# Tuning an antibody against an HxlR family regulator

The target is a bacterial transcriptional regulator of the HxlR family: MPTKEVCCPVEVTLKIIGGRWKVLIIHHLLNGTMRFNELQRSLTGITHRTLSRQLREMEMHQLIVRNNFNEIPPRVEYSLSPLGHSLKTILLSMDEWGRKYSAVAK

The starting antibody Fv, numbered sequentially along each chain: VH: QVQLVQSGAEVKKPGASVKVSCKASGYTFTDYPMHWVRQAPGQGLEWMGYIITEIGLAKYNEKFKGKATMTSDTSASTAYMELSSLRSDDTAVYYCARGGKDPLSFKYWGQGTTVTVSS VL: DIVMTQSPSTLSASVGDRVTITCKASQSIDDDLAWYQQKPGKAPKLLISDDNKLVSGVPSRFSGSGSGTEFTLTISSLQPDDFATYFCQQIEQVQSTFGQGTKLEIK

Folding the sequences together gives this model.
């Protein structure tokens, strides 16, 4: 097995929030608590199974909090943890860069 | 291929401690959490918690807080679980396990480490 | 914690039989359930993961069904290798829990 330690902290960030969906999920949750189906509707093309797996990984990394109210009908909501909220400035910078890049392409 | 190889069986007296190791190979150790699962003799499976191997952050099933301490050594691709203040009801087989596509569906298991606590 | 209750606790059957094992969750877990087989002295082996999907290499005589609170594992024609203990596991929450197990014995 490779024994290389993380050589730069950006690699840690990429491992934890990398991939297509996690950054987008965090971005939506910056605006407040969402239910599973609300998240799925806001993430064009994501399947139920993919979203479920993403949310479990994010909960295990302590980026989000899952709240089950044990109601009838069931109510499960997702929100950012304090650790998840600490990514706000990173997400806003990514958003700003993306807007500038899109403008160049036009 | 993914392998998880655990340390050998231990016989301990009450009040002692034990540290079980789980050496991983066949994948990048820091890409996946490592879980620990307990099985008392003739009993079912109990999830004990996991460690995020990249940063050493552990989360425990409340039942095992204060009993279990999970650590990892990324340079050795090895996870550890230490059990303290052993009692006879800590006698069990302890497994390390790793998820597959779903992080909680344990596709890969160590062979188990039997810890026997007897006076 | 979500309590997972298996039934029966012990099941006696013969080679060639069709058997079902039931797992009931104390609250809805959608389809987030896994099934394991365990033989004495061995680690559990994952049979079925999320959405009742068979794990690669598991014989097709095994199948899972159900959603919400009730789930079944079915073995369509028992083989000698299938006598073991079976566990369900809810994976809907990080605080994962297992059923108490069902021992499948030769009749």

Every effect described here rests on a computed assessment of a predicted structure, with nothing measured.

## Heavy-chain I52L

Heavy-chain I52, in CDR-H2, rests against target H61. Does leucine, its isomer, fit any differently?

Prediction: The mutant ranks about level with the starting design, which remains the reference. Leucine also meets H61, so the two hydrophobic shapes appear interchangeable.

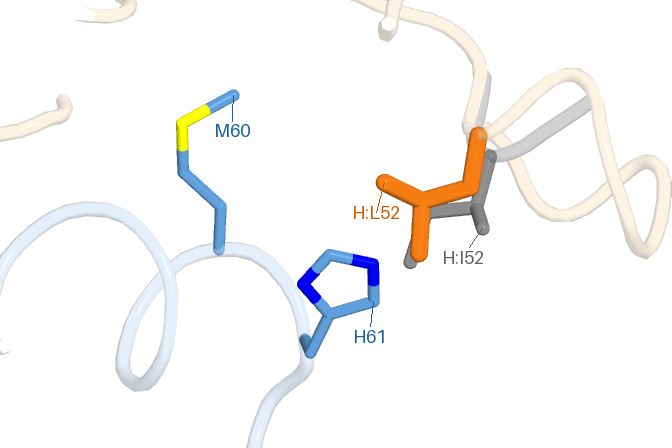
Heavy-chain I52L beside target M60 and H61, with the old side chain gray, the new one orange and target residues blue. Each close-up shows one of several predicted models, with close polar atoms joined by dashes; the text counts only contacts that most of the models share.

## Light-chain K53E

Light-chain K53, in CDR-L2, has no lasting contact with the target. What does reversing its charge do?

Prediction: The mutant ranks higher and becomes the reference. Glutamate forms salt bridges with target R49 and R53, while light-chain D50 lets go of R49. An acid probably suits these arginines where lysine would be repelled.

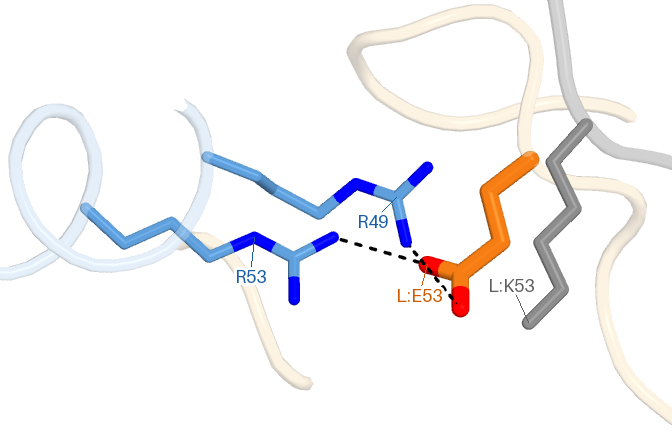
Light-chain K53E with target R49 and R53.

## Heavy-chain D102K

Heavy-chain D102, in CDR-H3, lies against target R53 and forms a salt bridge with R56. How does the opposite reversal, acid to base, fare here?

Prediction: Binding is predicted to be far weaker, and the change is dropped. No reliable bound arrangement emerges, plausibly because lysine replaces attraction to the arginines with repulsion.

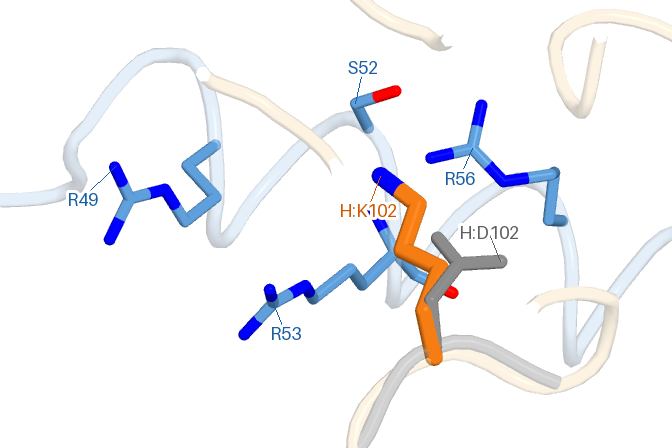
Heavy-chain D102K laid onto the reference pose, with target R49, S52, R53 and R56.

## Light-chain E92Y

Light-chain E92, in CDR-L3, forms a salt bridge with target R66. What happens with an uncharged aromatic instead?

Prediction: This mutant is predicted to bind more tightly and becomes the reference. Tyrosine both hydrogen-bonds to R66 and lies against it, which may outweigh the lost charge pair.

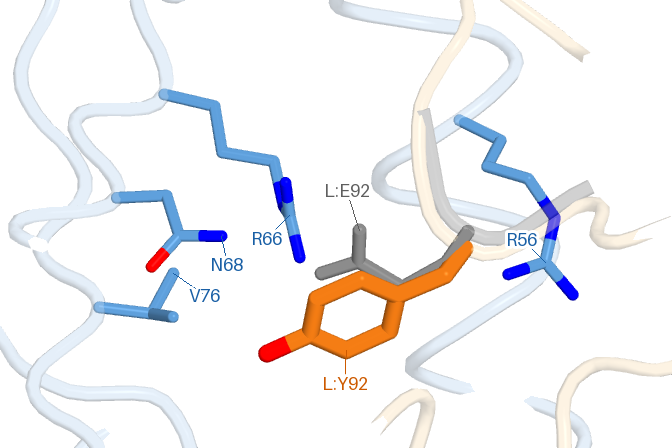
Light-chain E92Y with target R56, R66, N68 and V76.

## Heavy-chain Y50L/L57F

In CDR-H2, heavy-chain Y50 presses on target M60 and hydrogen-bonds to its backbone, while heavy-chain L57 touches target Q62. How do leucine and phenylalanine compare?

Prediction: The pair ranks far lower and is discarded. Leucine keeps the M60 contact without the hydrogen bond, phenylalanine finds no stable partner, and light-chain Y92 loses its hydrogen bond to target R66. Either change could be responsible.

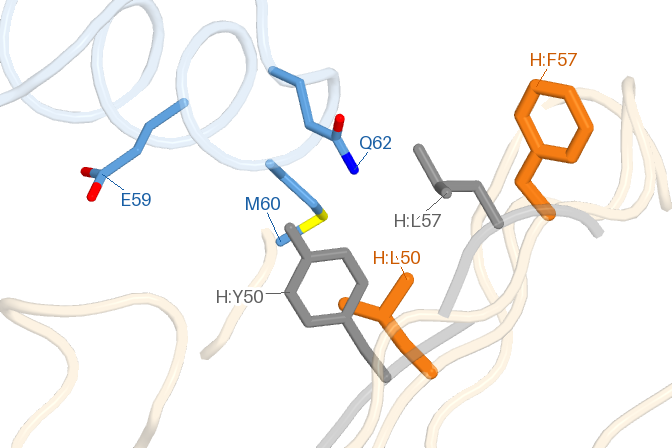
Heavy-chain Y50L/L57F with target E59, M60 and Q62.

## Heavy-chain K101S and light-chain S49W

Heavy-chain K101, in CDR-H3, grazes target R53 and E57, and light-chain framework residue S49 also brushes that arginine. What follows from shrinking the first and enlarging the second?

Prediction: The mutant ranks lower, so neither change stays. Serine still skims target R53, but tryptophan makes no lasting contact. Heavy-chain D102 and P103 lose packing against target R53 and R56 respectively, perhaps through crowding by tryptophan or a loop shift caused by serine.

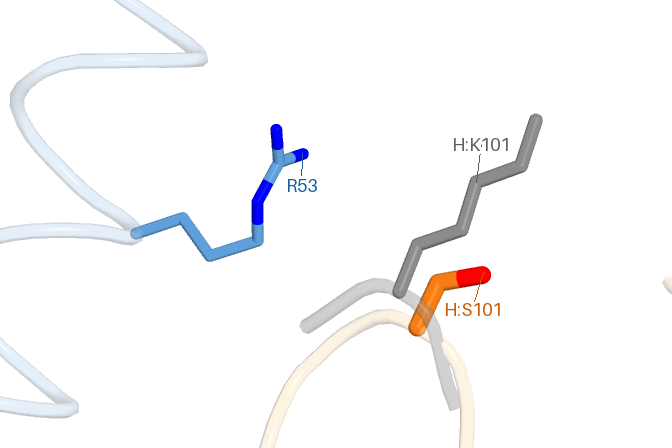
Heavy-chain K101S with target R53.

## Heavy-chain Y50M

Heavy-chain Y50 holds target M60 through both packing and a bond to its backbone. What does flexible methionine do as a lone change?

Prediction: Far weaker binding is expected, and tyrosine stays. Like leucine earlier, methionine touches M60 without bonding to its backbone, and light-chain Y92 again loses its hydrogen bond to target R66. This suggests that hydrophobic contact alone cannot replace tyrosine's ring and hydroxyl.

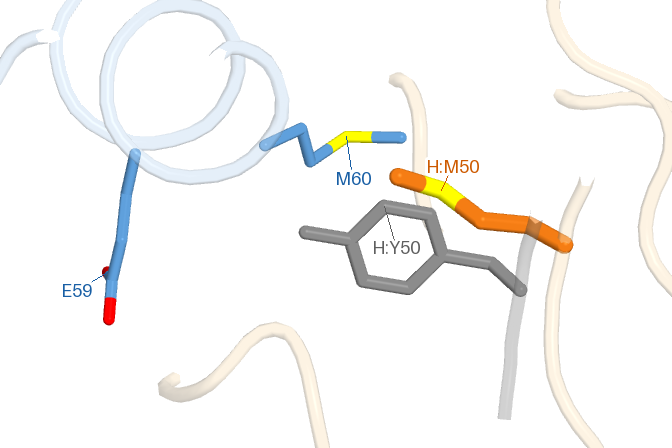
Heavy-chain Y50M with target E59 and M60.

## Heavy-chain D102K with light-chain Y92 present

Heavy-chain D102 still touches target R53 and pairs with R56. Does lysine behave differently now that the reference carries light-chain E92Y?

Prediction: Again it ranks far lower and is dropped. The complex cannot be modelled with confidence, consistent with the same charge conflict.

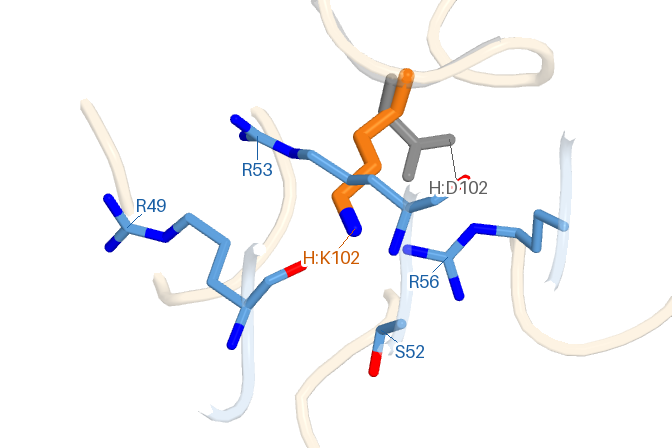
Heavy-chain D102K overlaid on the reference pose, with target R49, S52, R53 and R56.

## Heavy-chain L104W

Heavy-chain L104, in CDR-H3, sits against target R56 and M60. How does a larger hydrophobic side chain fare?

Prediction: The mutant is predicted to bind more weakly, so leucine remains. Tryptophan reaches both residues, but heavy-chain D102 loses packing against target R56, as does light-chain V94 against target M60. The bulky ring may displace its neighbours.

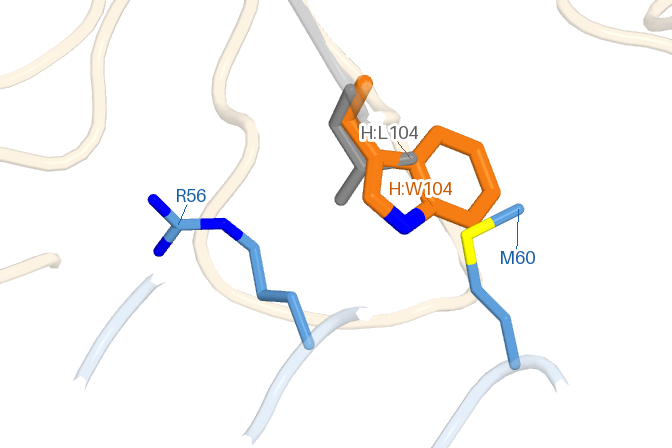
Heavy-chain L104W with target R56 and M60.

## Light-chain I91T

Light-chain I91, in CDR-L3, leans on target R56 and hydrogen-bonds to it through its own backbone. What does smaller, polar threonine do?

Prediction: It ranks lower and is set aside. The backbone bond survives but the packing goes, along with the salt bridge from light-chain D51 to target R49. Isoleucine's nonpolar bulk probably helps seat R56.

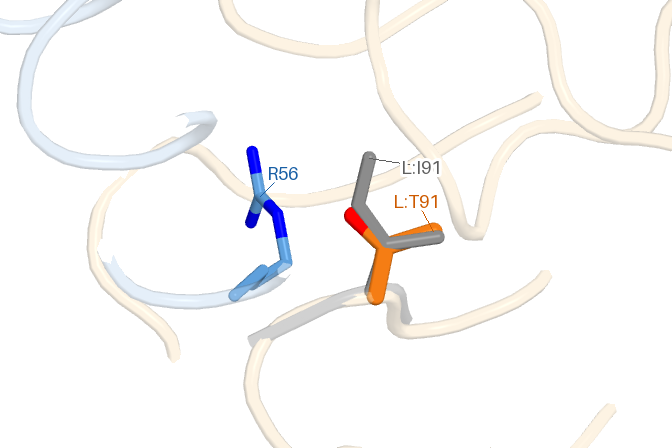
Light-chain I91T with target R56.

## Light-chain D32Y/D51A

Light-chain D32, in CDR-L1, forms a salt bridge with target R56, as does light-chain D51, in CDR-L2, with target R49. What if both become uncharged?

Prediction: Modelled binding is weaker, and both acids stay. Tyrosine hydrogen-bonds to target H48 and S52, alanine has no steady partner, and CDR-H3 loses packing against target R56. Tyrosine's bulk or the missing charges could be the cause.

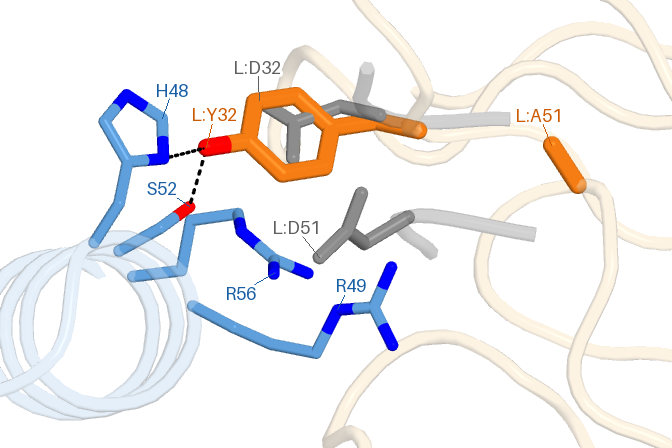
Light-chain D32Y/D51A with target H48, R49, S52 and R56.

## Light-chain S49Q

Light-chain S49 only just reaches target R53. Does a longer polar side chain matter?

Prediction: The rank is essentially unchanged, and the reference stands. Glutamine's contact is just as marginal, so the extra length seems to add nothing.

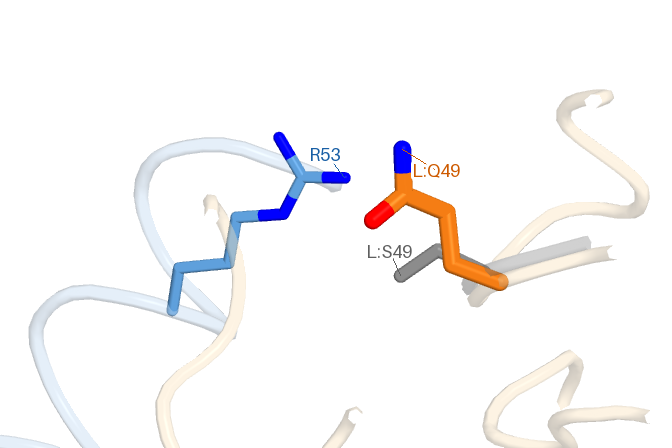
Light-chain S49Q with target R53.

## Light-chain Q27T/D30T

In CDR-L1, light-chain Q27 skims target N68 and N70, and light-chain D30 hydrogen-bonds to target H48. What do two threonines do?

Prediction: Predicted binding is about the same, and neither change is adopted. Both threonines lack stable contacts, suggesting that the H48 bond contributes little.

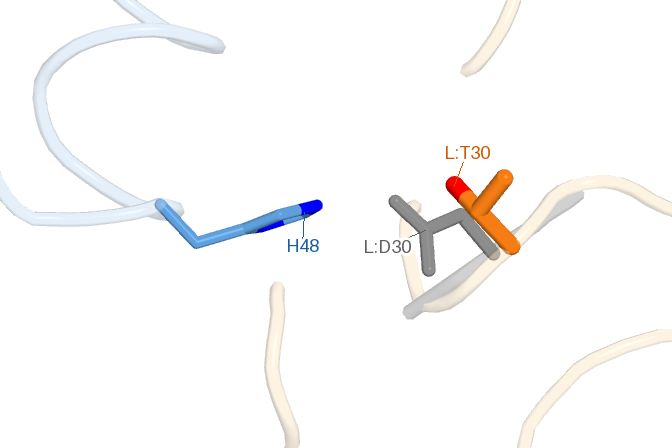
Light-chain D30T with target H48.

## Light-chain D32G

Light-chain D32 pairs with target R56. What happens when its side chain is removed altogether?

Prediction: The mutant ranks alongside the reference, which is retained. Glycine makes no lasting contact, so this salt bridge appears dispensable, perhaps because heavy-chain D102 still pairs with R56. Its loss alone is therefore unlikely to explain light-chain D32Y/D51A.

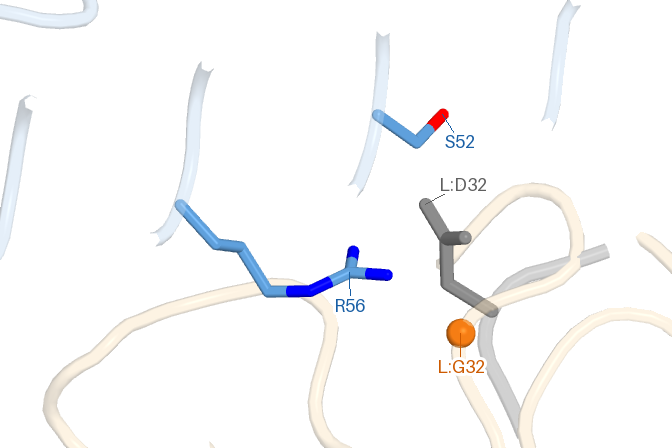
Light-chain D32G with target S52 and R56.

## Light-chain S28R

Light-chain S28, in CDR-L1, lightly brushes target P74. Does a long, positive side chain make a difference?

Prediction: The ranking hardly moves, and serine stays. Arginine also only grazes P74, probably because this position lies at the rim of the interface.

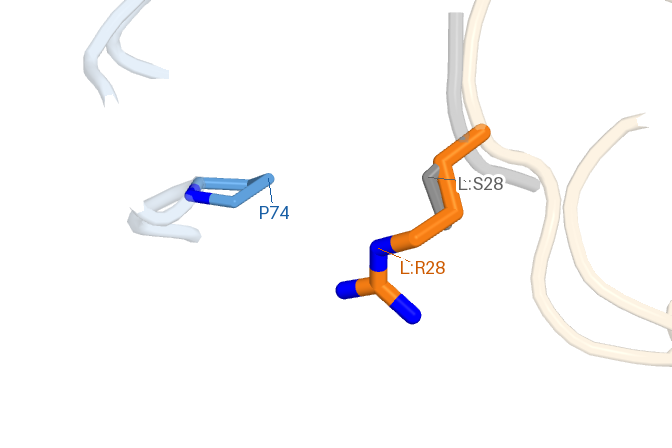
Light-chain S28R with target P74.

## Heavy-chain E54L and light-chain V94I

Heavy-chain E54, in CDR-H2, touches target V12 and forms a salt bridge with K15. Light-chain V94, in CDR-L3, rests on target E59 and M60. What comes of making both more hydrophobic?

Prediction: The pair ranks higher and becomes the reference. Leucine nestles against target V12, K15 and I16, isoleucine keeps valine's partners, and heavy-chain K59 gains a hydrogen bond to target Q62. Fuller nonpolar packing is a likely reason, though neither change can be credited alone.

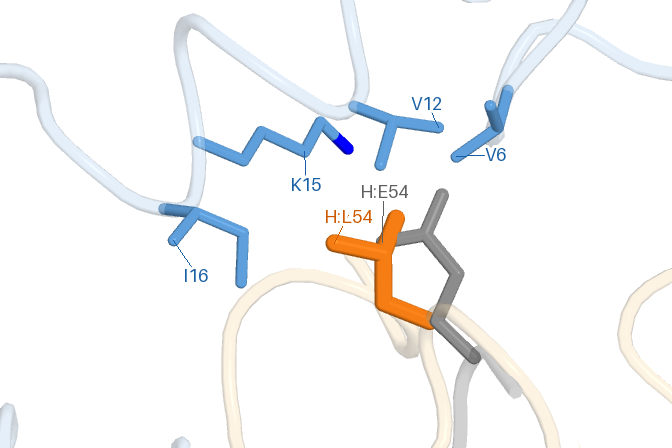
Heavy-chain E54L with target V6, V12, K15 and I16.

## What this target wants

The best design carries heavy-chain E54L and light-chain K53E/E92Y/V94I, and ranks far higher than the start: VH: QVQLVQSGAEVKKPGASVKVSCKASGYTFTDYPMHWVRQAPGQGLEWMGYIITLIGLAKYNEKFKGKATMTSDTSASTAYMELSSLRSDDTAVYYCARGGKDPLSFKYWGQGTTVTVSS VL: DIVMTQSPSTLSASVGDRVTITCKASQSIDDDLAWYQQKPGKAPKLLISDDNELVSGVPSRFSGSGSGTEFTLTISSLQPDDFATYFCQQIYQIQSTFGQGTKLEIK

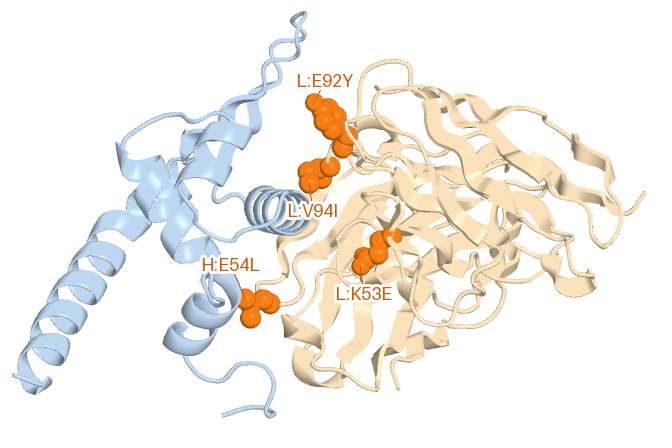
The final complex, with the target pale blue, the binder pale orange and side chains that differ from the start as orange spheres.

The predictions favor acids facing the target helix that bears R49, R53 and R56, especially heavy-chain D102 and light-chain E53. Around target R56 and M60, they prefer medium-sized hydrophobic side chains, heavy-chain L104 and light-chain I91, together with heavy-chain Y50 to bond to the target backbone.

Elsewhere, salt bridges can give way to packing. Tyrosine is favored at light-chain 92 against target R66. Leucine at heavy-chain 54, on the target's V12 and I16 patch, is favored in combination with isoleucine at light-chain 94. The peripheral light-chain positions 27, 28 and 30 tolerate the changes tried without gain.

The predictions argue against a positive charge at heavy-chain 102, a purely hydrophobic replacement at heavy-chain 50, extra bulk at heavy-chain 104 and a small polar residue at light-chain 91.